Q: A phenylalanine on a helix is the lone aromatic residue at this site on the target, a bacterial response regulatory domain-containing protein. What makes a nanobody suit that surface?

The target sequence is: MKLRSILLIDDNEADNFLHKLVIRDAGCTEQVVAVNGGQEALDYLRQAEEGLHSPPDLIFLDINMPGMDGWEFLEEYKKMQVARENQIVAVMLTTSPNPDDQEKAKQIPEISRYVNKPLSQLILEEIIREFFPGRC

The starting nanobody is: QVQLQESGGGLVQAGGSLRLSCAASGSTFIFDIMGWYRQAPGKEREFVAAITSRGSTGYRDSVKGRFTISRDNAKNTVYLQMNSLKPEDTAVYYCAAYTLSLDDNYQYWGQGTQVTVSS

Co-folded model of the target and the binder:
């Protein structure tokens, strides 16, 4: 059974396009939604709380975004009903591994994995096997 | 060492067509994703189109329906057919390739080919 949806949170249009292709090619979800920043992501998730669409099963979150960055998004996200009432897997993405960011991510219970960009099909398949066994 | 070489750029009148090619050398593997980016003077590099090794494609909205990406895995080559060209398509076009067959992801870039669309 496929995932219902995967949410991509990244201000970089090219990264969103590439990740959509990787995810579509894997065939593991019915829907991929991309938003261009942390505030847009919060708005999207509030719509799910309001019943306008299903919440995502899996989130890929870029750390470095203008305006609301990935860390600031997580501070607001953890307060949301959708985050508390659903088993959403959140994976942080980065272009440059930073030991301080990696250690910080380990302290945040909402974050399941910390991985380098670009999201590969291999990495995506590993995440699905680990957190959504039998769902692809 | 992996090298990407673009070809097929040039000057064309608006409404015309060009076909870009990008051949990869120094590789014994098939890239998971190959694609095209472009950069106009004074602007940031932007995504144009990409294609996976399985043939799935994606396009920037402004080129969708006018541009077609394809690849030949046996030749390690990606193509961009550009139809109905507009002056706003004027840019240096860069080939990009991505590999997922190693422990780390790698992104490779070509040197670029100039595309100029005149009124």
């Amino acid at each position: 059974m496929k995932l219902r949806s995967i949410l991509l949170i990244d201000d970089n249009e090219a990264d969103n396009f590439l990740h959509k292709l990787v995810i579509r090619d894997a065939g593991c979800t019915e829907q991929v939604v991309a938003v261009n920043g942390g505030q847009e992501a919060l708005d999207y998730l509030r719509q799910a709380e309001e019943g306008l669409h299903s919440p995502p099963d899996l989130i890929f979150l870029d750390i470095n975004m203008p305006g609301m960055d990935g860390w600031e998004f997580l501070e607001e996200y953890k307060k949301m009903q959708v985050a508390r009432e659903n088993q959403i897997v959140a994976v942080m993405l980065t272009t440059s591994p930073n030991p301080d960011d990696q250690e910080k991510a380990k302290q945040i219970p909402e974050i399941s994995r910390y991985v380098n960009k670009p999201l590969s099909q291999l990495i995506l398949e590993e995440i699905i096997r680990e957190f959504f066994p039998g769902r692809c | 060492q992996v090298q990407l070489q673009e070809s097929g750029g040039g000057l064309v009148q608006a409404g015309g067509s060009l076909r870009l090619s990008c051949a990869a050398s120094g590789s014994t593997f098939i890239f998971d994703i190959m694609g095209w980016y472009r950069q106009a003077p004074g602007k940031e590099r932007e995504f144009v189109a990409a294609i996976t090794s399985r043939g799935s494609t994606g396009y920037r909205d402004s080129v969708k329906g006018r541009f077609t990406i394809s690849r030949d895995n046996a030749k390690n080559t990606v193509y961009l057919q550009m139809n109905s060209l507009k002056p706003e398509d004027t840019a240096v076009y860069y080939c990009a390739a991505y590999t997922l067959s190693l422990d780390d992801n790698y992104q490779y870039w070509g040197q670029g080919t100039q595309v100029t669309v005149s009124s």

A: Comparing variants offers clues, though every structure and binding outcome here is computed rather than measured. Each round alters the working design, the best binder so far, and only improvements carry forward. Numbering runs sequentially along each chain, not by an antibody scheme.

Q: What comes of replacing the binder's Arg54 to Leu in CDR2 and Ser101 to Gly in CDR3?

A: The variant is predicted to bind more tightly and becomes the working design. The start has no reliable placement on the target, whereas Leu54 now rests against the target's helical Asp25, and the Gly101 backbone hydrogen-bonds to Ser120 in a target loop. Either replacement, or both, could be responsible.

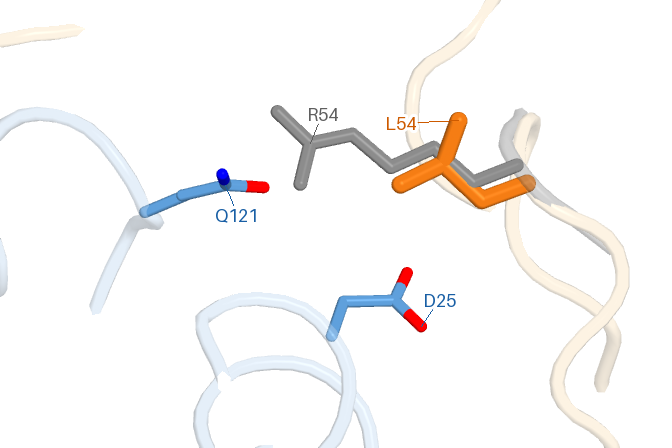
Arg54 to Leu, with the old side chain gray, the new one orange and target residues Asp25 and Gln121 blue. Only one of the repeated predictions is pictured each time, with dashes for its possible hydrogen bonds; the description keeps to bonds found in a majority of the models.

Q: How about Tyr98 to Ser with Asn105 to Phe, both in CDR3?

A: The calculation strongly disfavors them. Tyr98 lies against target Leu18, while Asn105 touches target Pro118 and hydrogen-bonds to its backbone. Without that ring and that amide, no dependable binding arrangement emerges.

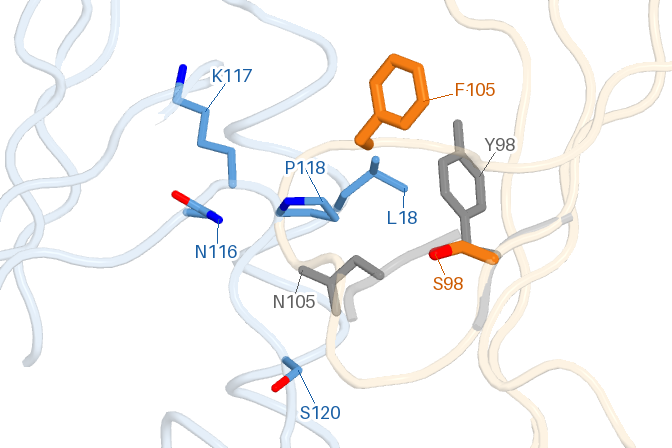
Asn105 to Phe and Tyr98 to Ser, laid onto the earlier pose, with target Leu18, Asn116, Lys117, Pro118 and Ser120.

Q: And Ser56 to Arg with Tyr59 to Arg, in CDR2?

A: This pair is predicted to bind more weakly. Ser56 trades its hydrogen bond to target Asp25 for an arginine salt bridge and packing along target Leu21, Arg24 and Asp25. Position 59 only grazes target Phe17 either way. Added contacts need not mean a better design.

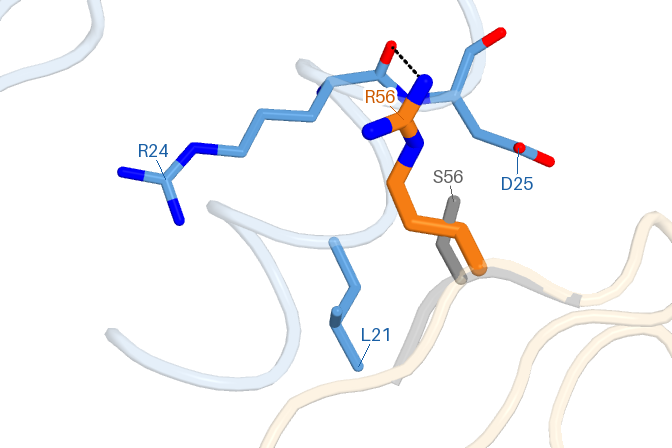
Ser56 to Arg beside target Leu21, Arg24 and Asp25.

Q: What does Gly101 to Ala do alone?

A: It is heavily disfavored. Glycine's backbone bonds to target Ser120, and adding just a methyl group leaves the binder's placement uncertain. Perhaps there is no room, or the loop needs a bend that glycine adopts most easily.

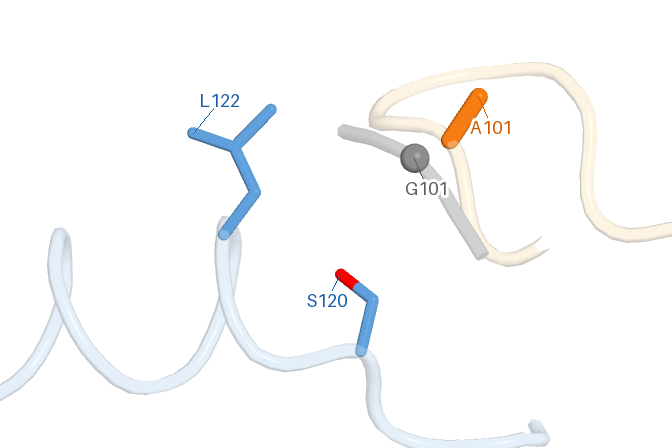
Gly101 to Ala near target Ser120 and Leu122.

Q: Suppose Gly101 to Ala comes with Leu54 to Thr?

A: Much weaker binding is predicted. No trustworthy pose remains to show the contacts with target Ser120 and Asp25. Alanine does this alone, so threonine offers no rescue, but its own effect is unclear.

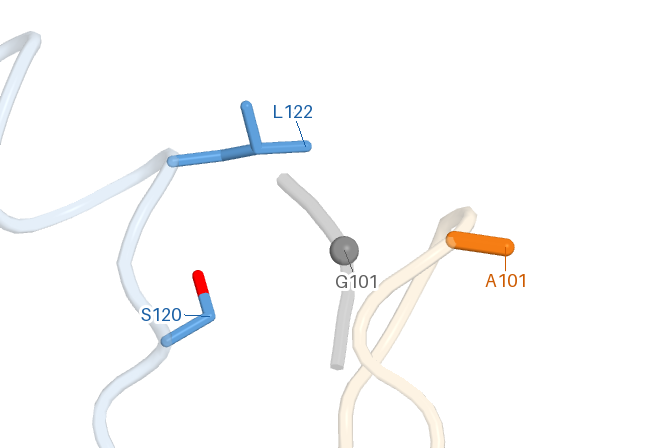
Gly101 to Ala, laid onto the earlier pose, with target Ser120 and Leu122.

Q: What about Tyr98 to Phe with Gly101 to Leu?

A: That combination is strongly disfavored, and the binder cannot be placed reliably. Phenylalanine retains the ring that meets target Leu18, but leucine adds bulk by target Ser120, so this round cannot tell whether the tyrosine hydroxyl matters.

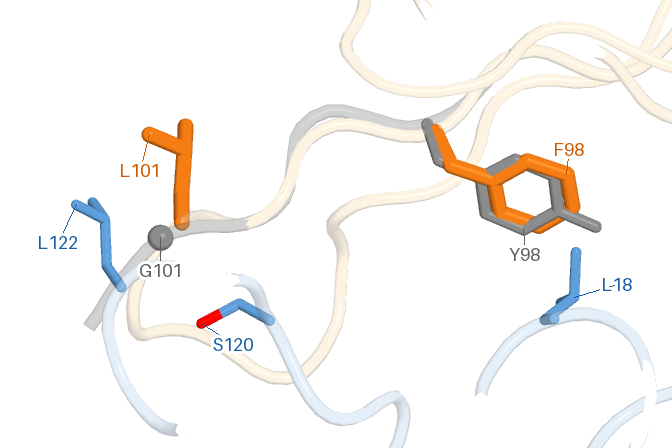
Gly101 to Leu and Tyr98 to Phe, overlaid on the earlier pose, with target Leu18, Ser120 and Leu122.

Q: How does Thr99 to Lys, in CDR3, fare?

A: It is favored by the calculation and joins the working design. Neither residue keeps a lasting contact with the target, so the contacts do not explain the gain.

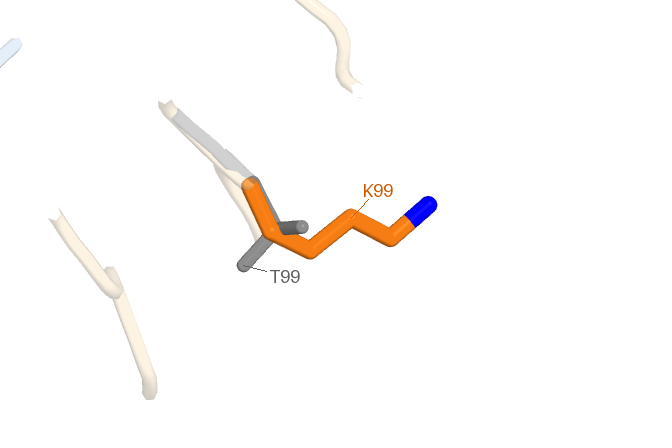
Thr99 to Lys, with no target residue near enough to draw.

Q: What happens with Ile33 to Trp, in CDR1?

A: The nanobody is predicted to bind far more weakly. Isoleucine sits against target Leu18, a hydrophobic match, while tryptophan yields no convincing pose. Its double ring is probably too large.

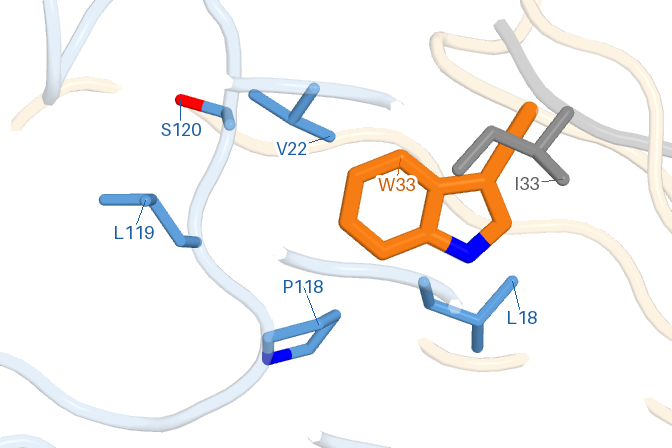
Ile33 to Trp with target Leu18, Val22, Pro118, Leu119 and Ser120.

Q: And Tyr98 to Ser with Leu102 to Ser, in CDR3?

A: These are heavily disfavored. Leu102 covers the target's helical Leu122 and Ile123, as Tyr98 covers its Leu18. Small polar serines presumably replace that hydrophobic packing poorly, and the complex becomes uncertain.

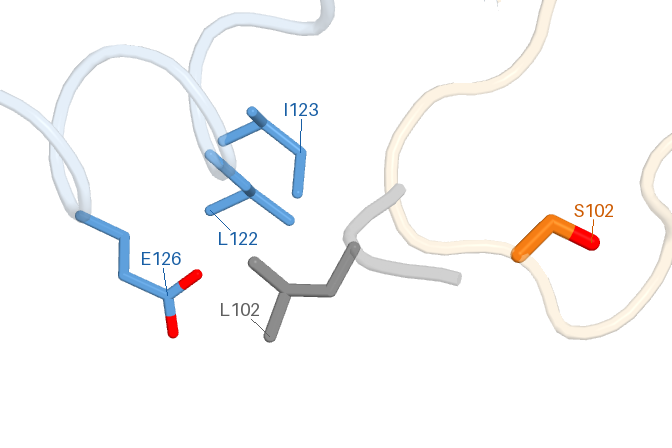
Leu102 to Ser, laid onto the earlier pose, with target Leu122, Ile123 and Glu126.

Q: What of Tyr98 to Ile by itself?

A: Predicted binding is much weaker. Isoleucine only brushes target Leu18, where tyrosine packs against it. Being hydrophobic seems insufficient without tyrosine's reach or shape.

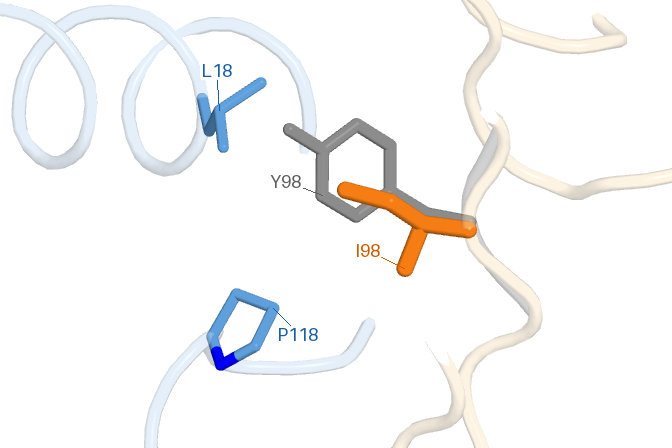
Tyr98 to Ile near target Leu18 and Pro118.

Q: How does Ser56 to Met compare with the working design?

A: It is strongly disfavored. Methionine lies along target Leu21 and Arg24 but gives up the hydrogen bond to Asp25, and the binder's framework Tyr37 loses contact with target Ala14. A small hydroxyl side chain appears to suit this spot better.

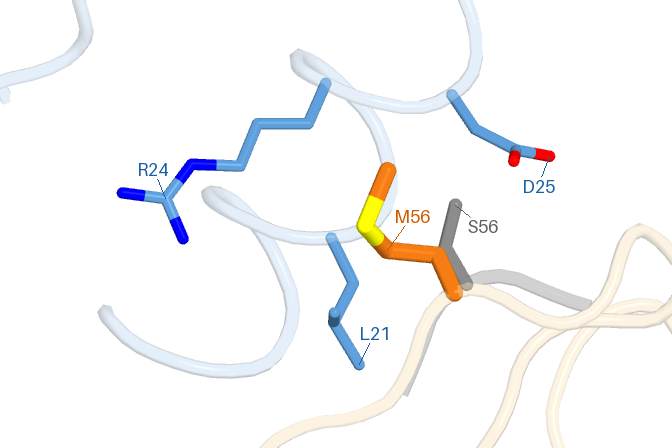
Ser56 to Met beside target Leu21, Arg24 and Asp25.

Q: What follows from Ile33 to Trp plus Tyr98 to Thr?

A: The variant is expected to bind far more weakly. Both replacements alter residues that meet target Leu18, and no credible pose results, as with the tryptophan alone.

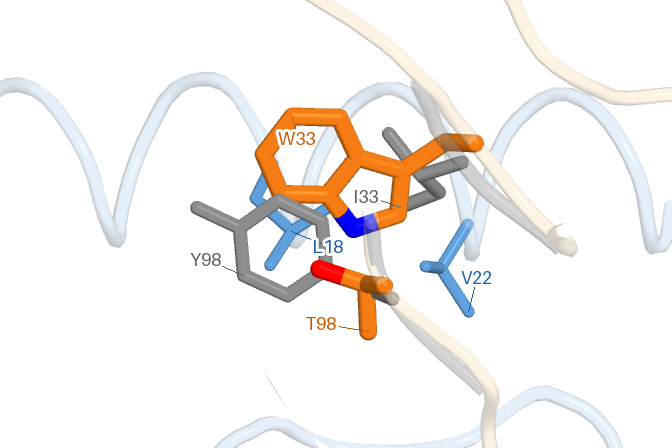
Ile33 to Trp and Tyr98 to Thr with target Leu18 and Val22.

Q: And Leu100 to His with Gly101 to Leu, in CDR3?

A: The calculation disfavors this by a wide margin. Position 100 shifts from target Pro118 and Ser120 to Ser120 and Ile123, and position 101 loses its backbone hydrogen bond. Binder Tyr98 picks up target Pro118, but binder Leu102 leaves target Leu122 and Ile123, suggesting a displaced loop.

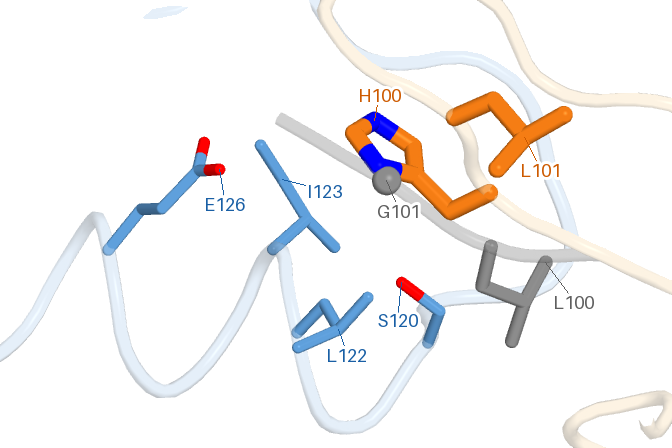
Leu100 to His and Gly101 to Leu, the old binder laid onto the new pose, with target Ser120, Leu122, Ile123 and Glu126.

Q: What about Ser56 to Val with Tyr98 to Met?

A: Binding is predicted to be far weaker, with no settled arrangement. Valine lacks the hydroxyl for target Asp25 and methionine the ring for target Leu18, though their effects cannot be separated.

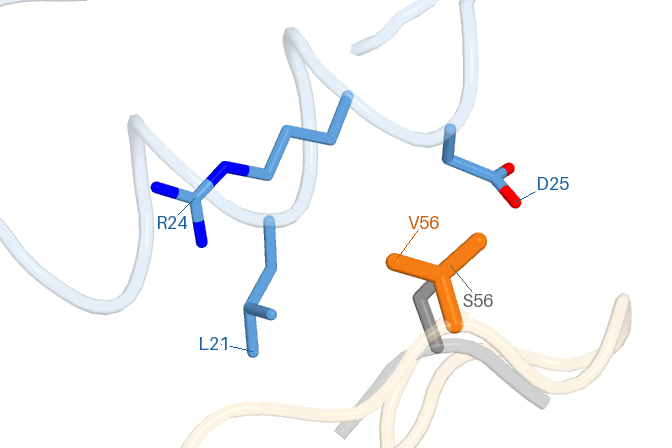
Ser56 to Val beside target Leu21, Arg24 and Asp25.

Q: How do Thr52 to Ser and Thr57 to Phe, in CDR2, turn out?

A: Tighter binding is predicted, and both enter the working design. Ser52 keeps the hydrogen bond to target Asp25 while shedding threonine's packing on it and on Leu21. Position 57, which only skims target Leu21 and Arg24 as threonine, now makes a backbone hydrogen bond to Arg24. Binder Ile33 also reaches target Leu21. The loop may sit better along the helix, but neither replacement earns the credit alone.

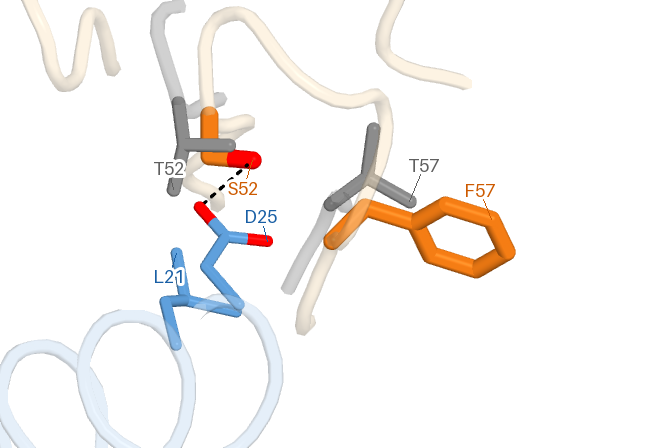
Thr52 to Ser and Thr57 to Phe with target Leu21 and Asp25.

Q: And Ile51 to Val, also in CDR2?

A: Predicted binding is essentially unchanged, so Ile51 stays. Both side chains make only glancing contact with target Leu21.

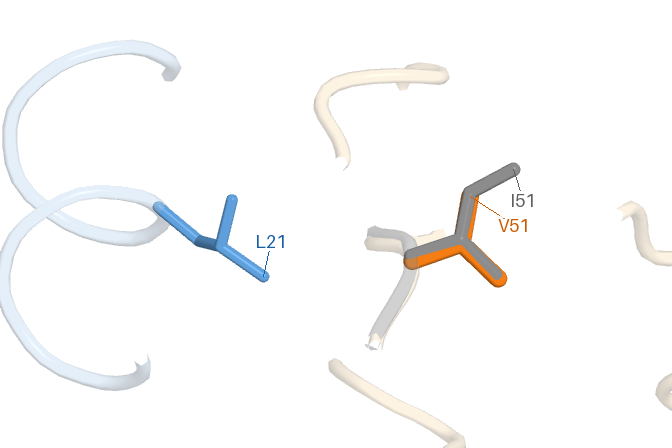
Ile51 to Val near target Leu21.

Q: What does Leu54 to Arg with Asn105 to Thr give?

A: It gives a strongly disfavored variant. Arg54 still rests on target Asp25 and adds a hydrogen bond to its backbone. Thr105 still touches target Pro118 but loses asparagine's hydrogen bond. That loss is a plausible cause, although arginine may contribute.

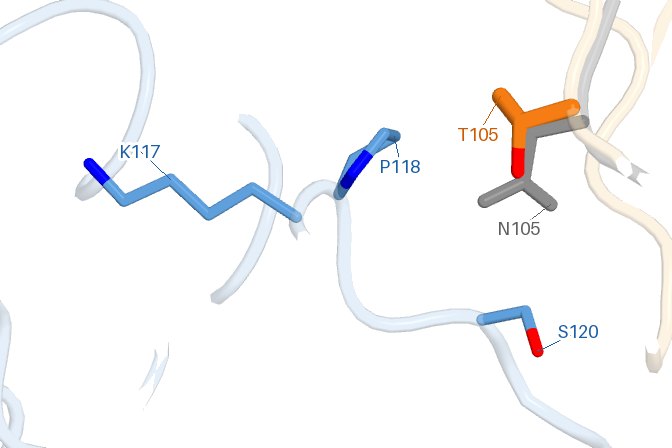
Asn105 to Thr with target Lys117, Pro118 and Ser120.

Q: How about Tyr98 to Lys?

A: It is predicted to bind much more weakly, and its placement is unresolved. A flexible, charged side chain is probably a poor substitute for a ring against target Leu18.

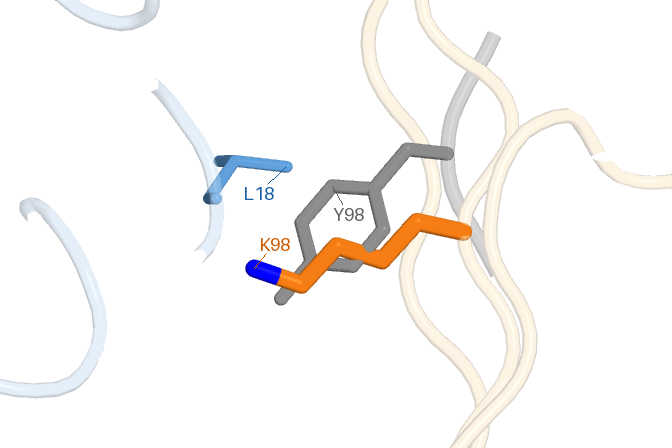
Tyr98 to Lys near target Leu18.

Q: Which design ranks highest overall?

A: The one carrying Thr52 to Ser, Arg54 to Leu, Thr57 to Phe, Thr99 to Lys and Ser101 to Gly. It is predicted to bind far more tightly than the start, with moderate confidence in the modelled interface.

Its sequence is: QVQLQESGGGLVQAGGSLRLSCAASGSTFIFDIMGWYRQAPGKEREFVAAISSLGSFGYRDSVKGRFTISRDNAKNTVYLQMNSLKPEDTAVYYCAAYKLGLDDNYQYWGQGTQVTVSS

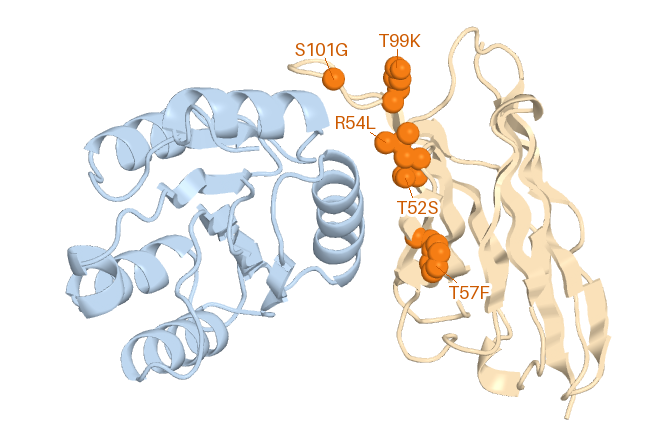
The whole final complex, target pale blue and binder pale orange, with side chains that differ from the start as orange spheres.

Q: So what does this target want from a binder?

A: The predictions favor hydrophobic cover for the target's helical leucines: Ile33 on Leu18 and Leu21, the Tyr98 ring on Leu18, and Leu102 on Leu122 and Ile123. Around target Asp25, they favor small hydroxyl side chains at binder positions 52 and 56, with Leu54 alongside and the Phe57 backbone bonded to target Arg24.

Along the target's loop, binder Leu100 packs against Pro118 and Ser120, Gly101 offers its backbone to Ser120, and Asn105 bonds to the Pro118 backbone. Lys99 is favored for no evident reason. The framework adds contacts that no replacement probes: Tyr37 and Phe47 meet target Ala14, Phe47 meets target Phe17, and Arg60 forms a salt bridge with target Glu13.

The predictions argue against adding a side chain at binder position 101, replacing Tyr98, putting tryptophan at 33 or lengthening the side chain at 56.